Target, the tail completion protein: MTLNQIISTIQSASESHKQVNKFIVGELDFTEENLKYYPLIWLVPNGFNFDTEGKKVTYNFMLMVLDRHFESQTNMIEVLSDTALILQDIITLCKRNTYQDDVFFSVNGNAEAIMDNKADILAGYGVEINVEVPYSESYCDIPL

Starting binder, a 112-residue nanobody (VHH): EVQLVESGGGLVQAGGSLRLSCVASGIDIGNKLMAWYRQPPGNERDWVATIISRFSGYADSVKGRFTVSRDNAKNTLYLQMNSLEPEDTATYYCWDNSNGIWGQGTLVTVSS

In silico complex, binder last:
């Protein structure tokens, strides 16, 4: 499974979730266009490590679920609760959709809350994830 | 009233380092979205770096050289700039997404 296929798996899981309105992949360039639709999922590729002895490649990502909090319209706790569930749902879908593959999704550390109490703000959760795939040793697939 | 004040700019030789500060008042910067932008002379503002929670992101042109951080005790956002190049010459602004507020900017000039 290539990096591009891993991103497509996470994107498909995210976009299949009925509460998710936007999926973004890339660096955290928070433009007006990127901050237009909510709840949004933001995936940031963050390198990989390579274990030839264990015959695996592990791709690292930041994964965030963000929504907007309006003091006059919504409770901050409800936004945090909903975005935490969306995050968990996306991880569950990724694991289910790759169940019979040699692909392993894991969460690294805590999901951290993002919040501000004062104005029209982003709120939600962010977490680091790791995706482990087999290292192919197929000589025939090398473009020589 | 929300206010952002940048400082730490100046003249530096290529290959040198600077640390910019952005002191916030009227808000708590907490773990919310904050960013650095820069405006080169005669050009539009370009995104430089974002911090949200413990996560940060960087424009390709500065990745590996610049580090964004914050100190909640001082209510201050930082930009550590290393291995400065003449192309880094710009006025640097901090930005608060929640209030849509910019600082006044601090000028960085990198000489060859």
């Amino acid at each position: 499974m290539t990096l591009n296929q891993i991103i497509s798996t996470i994107q498909s899981a995210s976009e299949s979730h009925k509460q998710v309105n936007k999926f973004i992949v890339g660096e955290l360039d928070f433009t007006e266009e990127n901050l237009k639709y909510y709840p949004l999922i933001w995936l940031v590729p963050n390198g990989f490590n390579f274990d030839t002895e264990g015959k695996k490649v592990t791709y690292n990502f930041m994964l965030m679920v963000l929504d907007r909090h309006f003091e006059s319209q919504t409770n901050m706790i409800e936004v945090l609760s909903d975005t935490a569930l969306i995050l968990q749902d996306i991880i569950t879908l990724c694991k289910r959709n790759t169940y019979q593959d040699d692909v392993f999704f894991s969460v690294n550390g805590n999901a951290e809350a993002i919040m501000d109490n004062k104005a029209d703000i982003l709120a939600g959760y962010g977490v680091e994830i790791n995706v482990e795939v087999p290292y192919s040793e197929s000589y025939c697939d090398i473009p020589l | 009233e929300v206010q952002l004040v940048e400082s730490g700019g100046g003249l530096v030789q290529a290959g040198g380092s600077l640390r910019l500060s952005c002191v916030a008042s009227g808000i708590d910067i907490g773990n919310k979205l904050m960013a650095w932008y820069r405006q080169p002379p005669g050009n539009e503002r370009d995104w430089v770096a974002t911090i949200i929670s413990r996560f940060s992101g960087y424009a390709d042109s500065v990745k590996g050289r610049f580090t964004v951080s914050r100190d909640n005790a001082k209510n201050t956002l930082y930009l550590q700039m290393n291995s400065l190049e003449p192309e880094d010459t710009a006025t640097y602004y901090c930005w608060d997404n929640s209030n849509g507020i910019w600082g006044q900017g601090t000028l960085v000039t990198v000489s060859s």

The site combines a β-sheet surface with nearby loops. Nonpolar target residues M62, M64, L66 and I114 lie on the strands, along with acidic E112 and D116, while a loop presents E27, L28, D29 and F30. The starting binder meets the sheet mainly through CDR2, with contributions from CDR1 and CDR3, and its framework residue W47 rests against the loop.

All structures and binding outcomes here come from prediction, and none has been measured. Residues are numbered sequentially along each chain, not by an antibody scheme. Replacements are always in the binder, and each variant is compared with the baseline, the best design up to that point.

## Variant 1

With T50->Y + N97->Q + S98->T, predicted binding is weaker. In the baseline, T50 in CDR2 hydrogen-bonds to the backbone of target L28 and lies against L28 and F30. In CDR3, S98 hydrogen-bonds to target D116, while N97 only grazes the surface. The variant has no reliable pose, so its contacts are unknown. Tyrosine may be too bulky for the threonine's place, but any of the three replacements could be responsible.

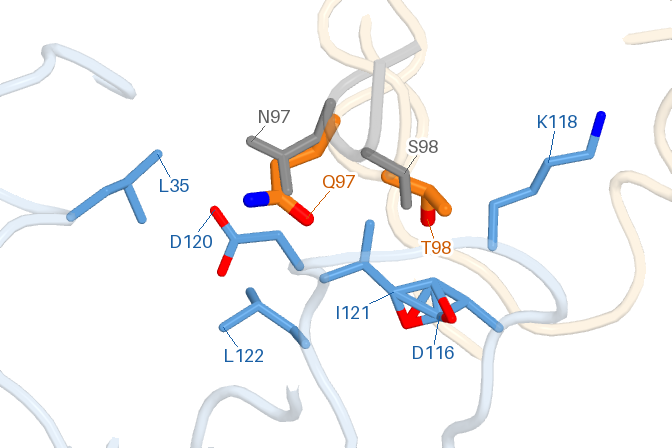
S98->T and N97->Q near target L35, D116, I121 and L122, with old side chains in gray, new ones in orange and target residues in blue. Only one of the repeated predictions is pictured each time, with dashes for its possible hydrogen bonds; the text goes by what most predictions agree on, which may be fewer bonds.

## Variant 2

N31->S + K32->R + N97->G leaves predicted binding essentially unchanged. In CDR1, S31 keeps the asparagine's hydrogen bond to the backbone of target M115 but drops the one to A113, and R32 adds a salt bridge to target D116. G97 remains marginal. Elsewhere, binder Y37 and W95 engage target D29 and F30, while binder Y58 and K63 let go of target E27. Gains and losses appear to cancel, and the starting design stays the baseline.

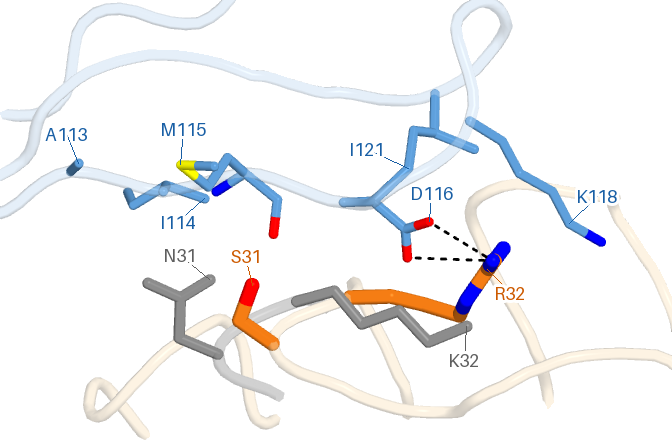
K32->R and N31->S beside target A113, M115 and D116.

## Variant 3

S53->G is predicted to boost binding. The CDR2 serine hydrogen-bonds to target E112 and sits against I114, whereas glycine only brushes them. Binder N31 now forms a hydrogen bond to E112 instead. Removing the side chain may let the loop settle more comfortably and leave the carboxylate open to another partner. G53 is carried forward.

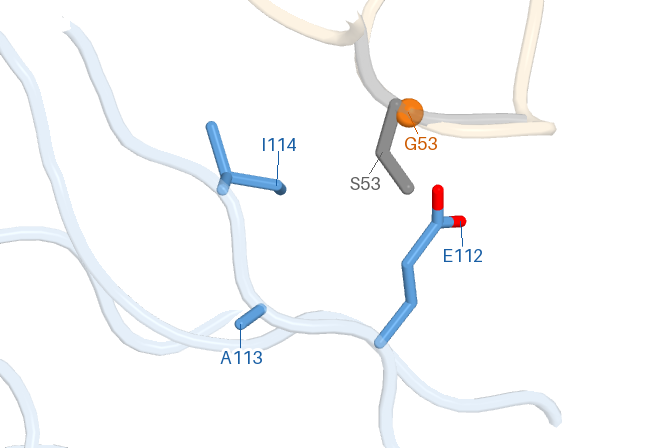
S53->G next to target E112, A113 and I114.

## Variant 4

S56->I is computed to be unfavorable. This CDR2 serine makes only glancing contact with target L28, and the isoleucine variant cannot be placed on the target with confidence. The contacts do not explain the result, and the baseline keeps S56.

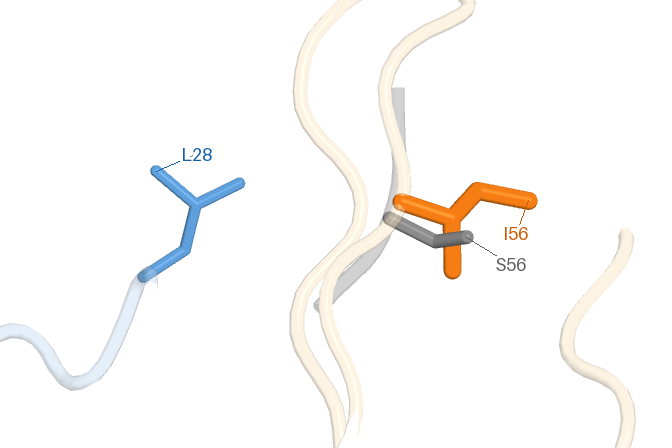
S56->I near target L28.

## Variant 5

Predicted binding is much weaker with L33->F + Y58->W. Baseline L33 in CDR1 nestles against target F30, and Y58 in CDR2 hydrogen-bonds through its backbone to target E27. No dependable pose emerges for the variant. Both replacements add bulk near the same target loop, so crowding is plausible, though neither is tested alone.

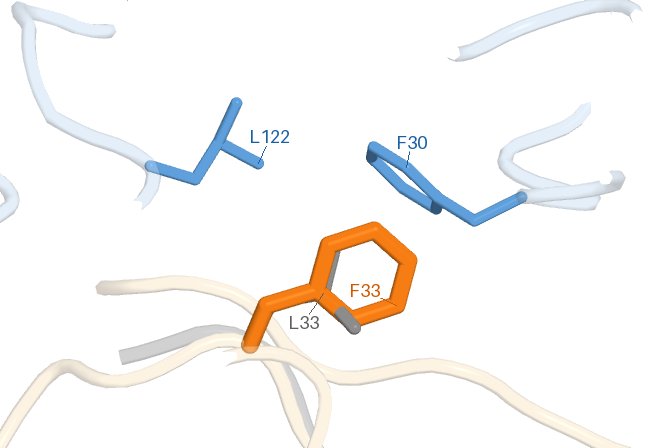
L33->F by target F30 and L122, with the variant laid onto the earlier design's pose.

## Variant 6

G30->S + S98->A is expected to hurt binding badly. Binder G30 in CDR1 has no persistent contact with the target, while S98 hydrogen-bonds to target D116. The variant's placement is uncertain. Alanine has no hydroxyl to offer D116, and replacing a glycine can restrict a loop's shape, so either change could matter.

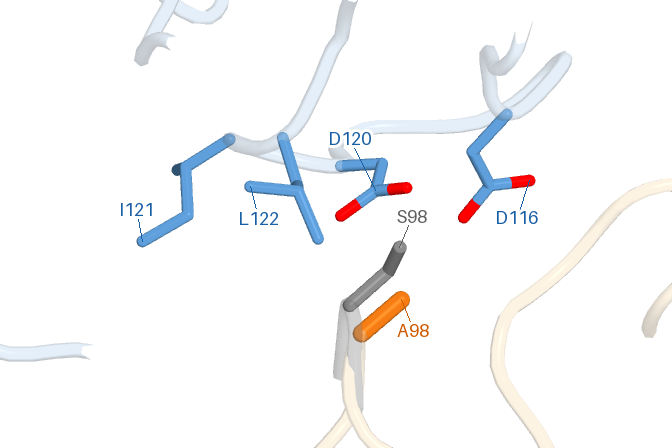
S98->A near target D116, D120, I121 and L122.

## Variant 7

For T50->S + F55->H + S56->F, all in CDR2, predicted binding is sharply reduced. In the baseline, T50 holds target L28 and F30, F55 covers target M62, G126 and V127, and S56 is peripheral. The variant yields no trustworthy pose. A smaller, more polar histidine probably suits the nonpolar patch less well than phenylalanine, but its effect cannot be separated from the others.

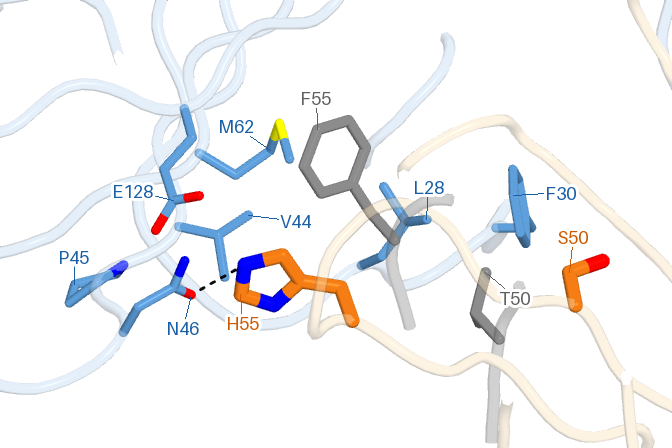
F55->H and T50->S among target L28, F30, V44, M62 and E128.

## Variant 8

G57->V + N97->Y makes predicted binding much stronger. Both old residues hardly reach the target. V57 in CDR2 now rests on target W42 and V44, while Y97 in CDR3 fits against target F30 and L122 and hydrogen-bonds to target Y38. Binder Y37 also engages target D29 and T31, as binder W47 and T50 lose their hold on L28.

The gain likely comes from filling underused positions with side chains that cover nonpolar surface, although the share of each is unknown. Both replacements enter the baseline.

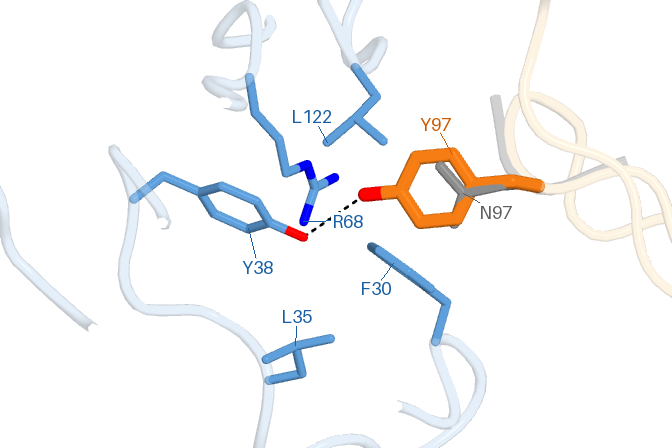
N97->Y with target F30, L35, Y38, R68 and L122.

## Variant 9

N31->R + S56->I + G100->D is computed to be favorable. R31 trades the asparagine's hydrogen bond to the backbone of target A113 for a salt bridge with target E112. I56, like the serine, only skims target M62, and position 100 in CDR3 has no steady contact before or after. Binder S98 gains contact with target K118.

The salt bridge is the most visible explanation, but it is not isolated. I56 is unfavorable alone in variant 4, so here it is either tolerated in its new surroundings or outweighed. All three replacements are carried forward.

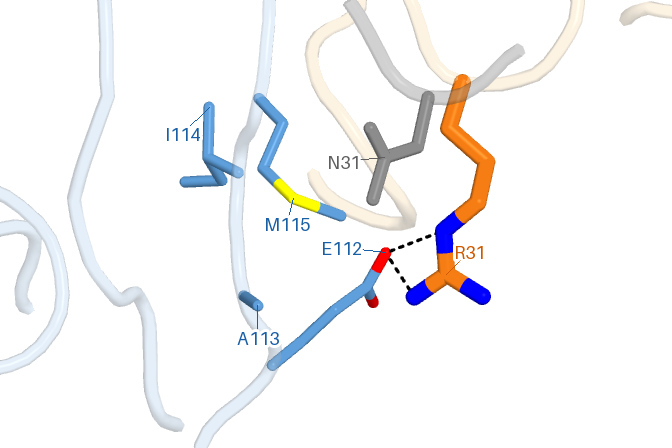
N31->R alongside target E112, A113, I114 and M115.

## Variant 10

Predicted binding is about the same with K32->R. The lysine forms a salt bridge with target D116, whereas the arginine leans against target D120, and binder S98 loses its contact with target K118. Keeping a positive charge near these aspartates may be enough, whatever the exact pairing. K32 stays.

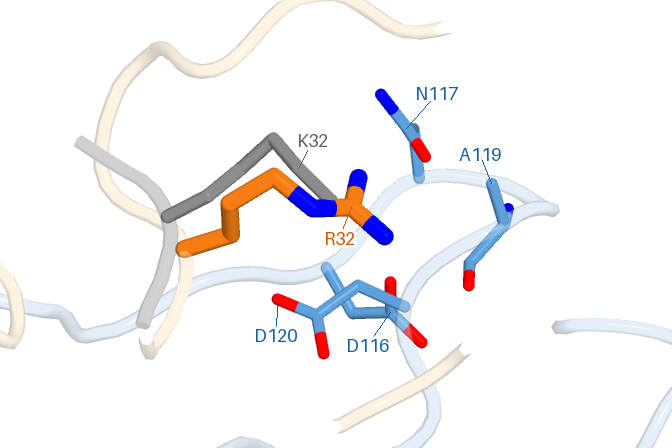
K32->R near target D116, N117 and D120.

## Variant 11

I52->E + R54->Y + Y97->F is predicted to diminish binding greatly. In the baseline, I52 in CDR2 lies on target L66 and I114. Binder R54 forms a salt bridge with target E112 and hydrogen-bonds to the backbone of N110. Y97, whose hydrogen bond in this baseline goes to target R68, also contacts F30 and L122.

The variant has no credible pose. It puts a charge at a nonpolar position, removes the charge facing E112 and deletes the tyrosine hydroxyl, and any of these could contribute.

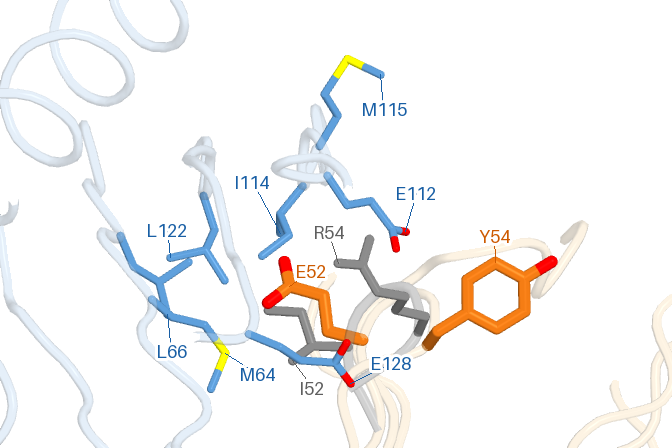
R54->Y and I52->E near target M64, L66, E112 and I114, with the variant laid onto the earlier design's pose.

## Variant 12

R31->T + L33->Y is computed to be strongly unfavorable. T31 gives up the salt bridge to target E112 and only grazes M115 and D116. Y33 keeps the leucine's contact with target F30 and extends to L122, while binder S98 shifts from target K118 to D120. The lost charge pair may be the cause, but variant 5 also fares poorly with an aromatic at 33, so excess bulk is another candidate.

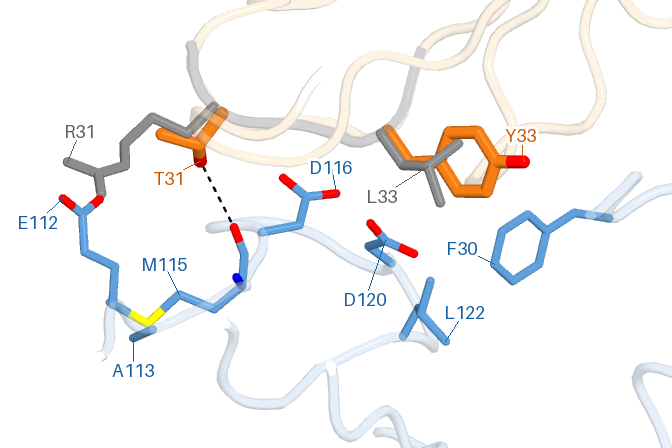
L33->Y and R31->T with target F30, E112, M115, D116 and L122.

## Variant 13

With W95->S, predicted binding is far weaker. The tryptophan at the base of CDR3 lies against target F30 and T31, and serine makes no lasting contact. Binder Y37 also stops resting on target D29, and binder S98 loses both D116 and K118. This single replacement suggests that the large ring both covers the target loop and helps hold neighboring binder residues in position.

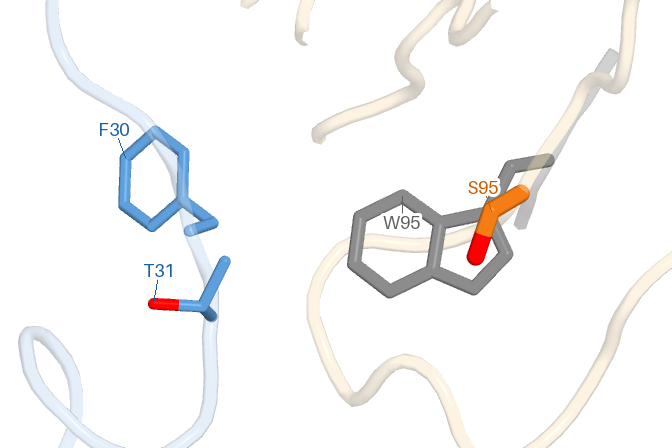
W95->S opposite target F30 and T31.

## Variant 14

G53->E + Y97->E + S98->R is expected to hurt binding severely. E53 brings a negative charge close to target E112. E97 forms a salt bridge with target R68 but gives up the tyrosine's contacts with F30 and L122. R98 leaves target D116 for a salt bridge with D120 and a hydrogen bond to the backbone of A119.

Binder R31 also loses its salt bridge to E112, and binder I52 and R54 lose target L66 and N110, respectively. The new charge pairs apparently cannot offset repulsion and lost nonpolar contact.

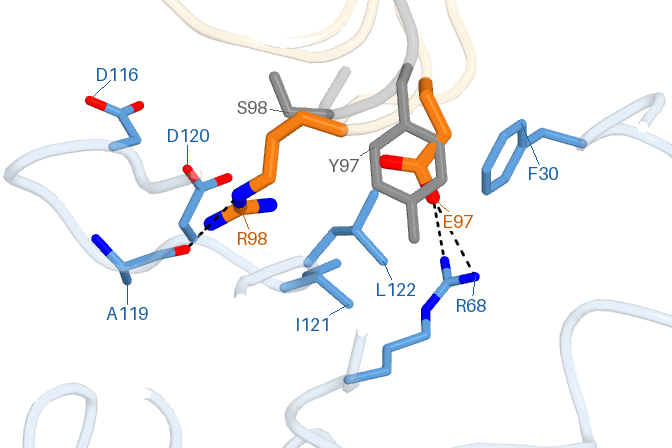
S98->R and Y97->E among target F30, R68, D116, D120 and L122.

## Variant 15

Predicted binding is greatly reduced by I52->W + F55->K + S98->K. Baseline I52 and F55 together cover target M62, M64, L66, I114, G126 and V127, while S98 hydrogen-bonds to target D116. The variant does not settle into a convincing pose. Tryptophan may crowd the sheet, and lysine at 55 brings a charge to a nonpolar patch, but this combination cannot distinguish the causes.

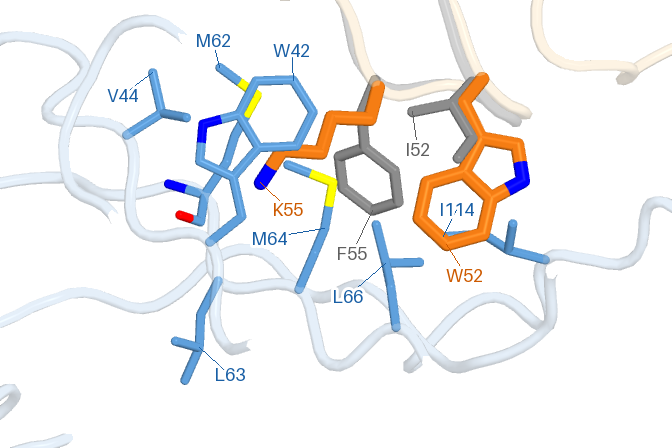
I52->W and F55->K near target M62, M64, L66 and I114, with the variant laid onto the earlier design's pose.

## Variant 16

F55->K alone is predicted to diminish binding steeply. Lysine still lies along target M62, M64 and G126 but loses V127. Binder R31 no longer pairs with target E112, and binder R54 loses hydrogen bonds to N110 and E112. A flexible, charged chain seems a poor substitute for the flat ring, which may also steady the polar contacts next door. This replacement could by itself account for variant 15.

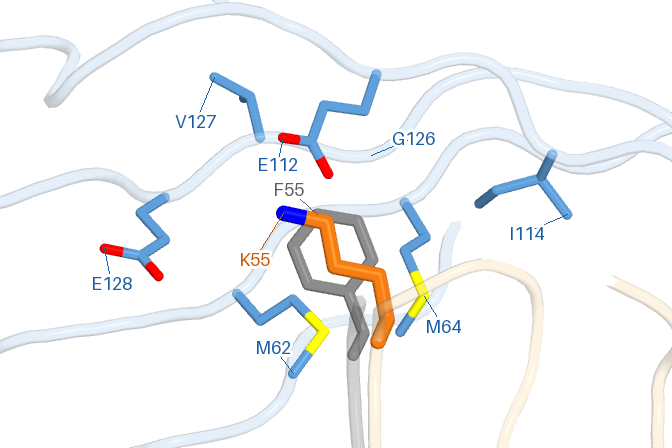
F55->K with target M62, M64, E112, G126 and V127.

## Variant 17

With R54->V + Y97->R + N99->I, predicted binding is weaker. V54 still touches target E112 but loses the arginine's salt bridge and hydrogen bonds. R97 forms salt bridges with target D116 and D120, yet leaves F30 and sits near the like charge of target R68. I99 in CDR3 makes firmer contact with target K118 than asparagine does. Binder R31 and S98 lose their links to E112 and D116, respectively. The losses around E112 and F30 seem to outweigh the additions, and the baseline stands.

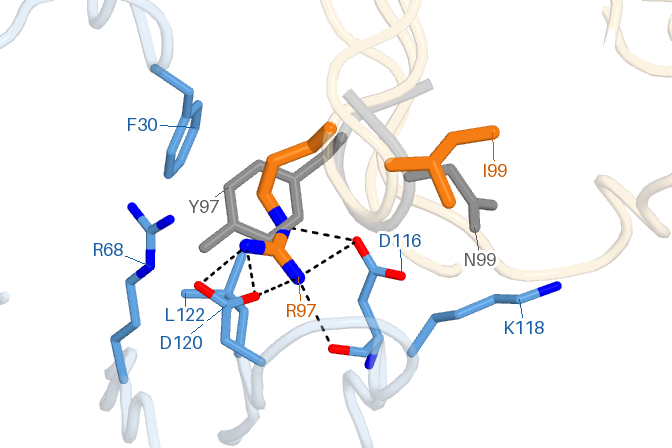
Y97->R and N99->I near target F30, R68, D116, K118 and D120.

## The resulting design

The best design overall is variant 9, which carries N31->R + S53->G + S56->I + G57->V + N97->Y + G100->D. Its predicted binding is much stronger than that of the starting design, and its interface is modelled with confidence.

Its sequence: EVQLVESGGGLVQAGGSLRLSCVASGIDIGRKLMAWYRQPPGNERDWVATIIGRFIVYADSVKGRFTVSRDNAKNTLYLQMNSLEPEDTATYYCWDYSNDIWGQGTLVTVSS

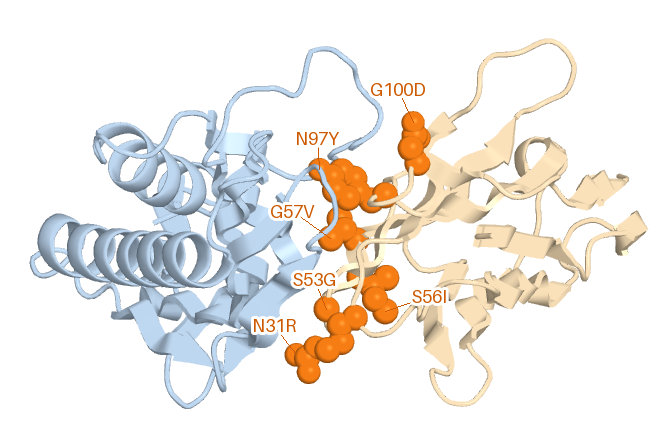
The whole final complex, with the target in pale blue, the binder in pale orange and side chains that differ from the start as orange spheres.

## What this target wants

The predictions favor nonpolar coverage of the sheet and of target F30. The clearest cases are binder F55 over target M62 and M64, and binder W95 against target F30 and T31, since a single polar replacement of either is computed to be very costly. Support comes from aliphatic binder residues, with I52 on target L66 and I114, V57 on W42 and V44, and L33 on F30. Binder Y97 offers a ring to target F30 and L122 and a hydroxyl to R68, while framework Y37 and W47 line the target loop.

Around this core, the predictions favor positive charge facing the target's acidic residues: binder R31 and R54 at E112, and lysine or arginine at binder 32 near D116 and D120. Glycine is preferred to serine at binder 53. Binder S98 is worth keeping for its hydrogen bond to D116, although it is never replaced alone. I56 and D100 have no demonstrated benefit of their own.

The predictions argue most directly against lysine at binder 55 and a small side chain at 95. Combined replacements also warn against charge at 52 or 97, an acid at 53 beside target E112, and bulky aromatics at 33, 50 or 52. Variants that add salt bridges while giving up contact with target F30 and loosening the hold on E112 are predicted to bind more weakly.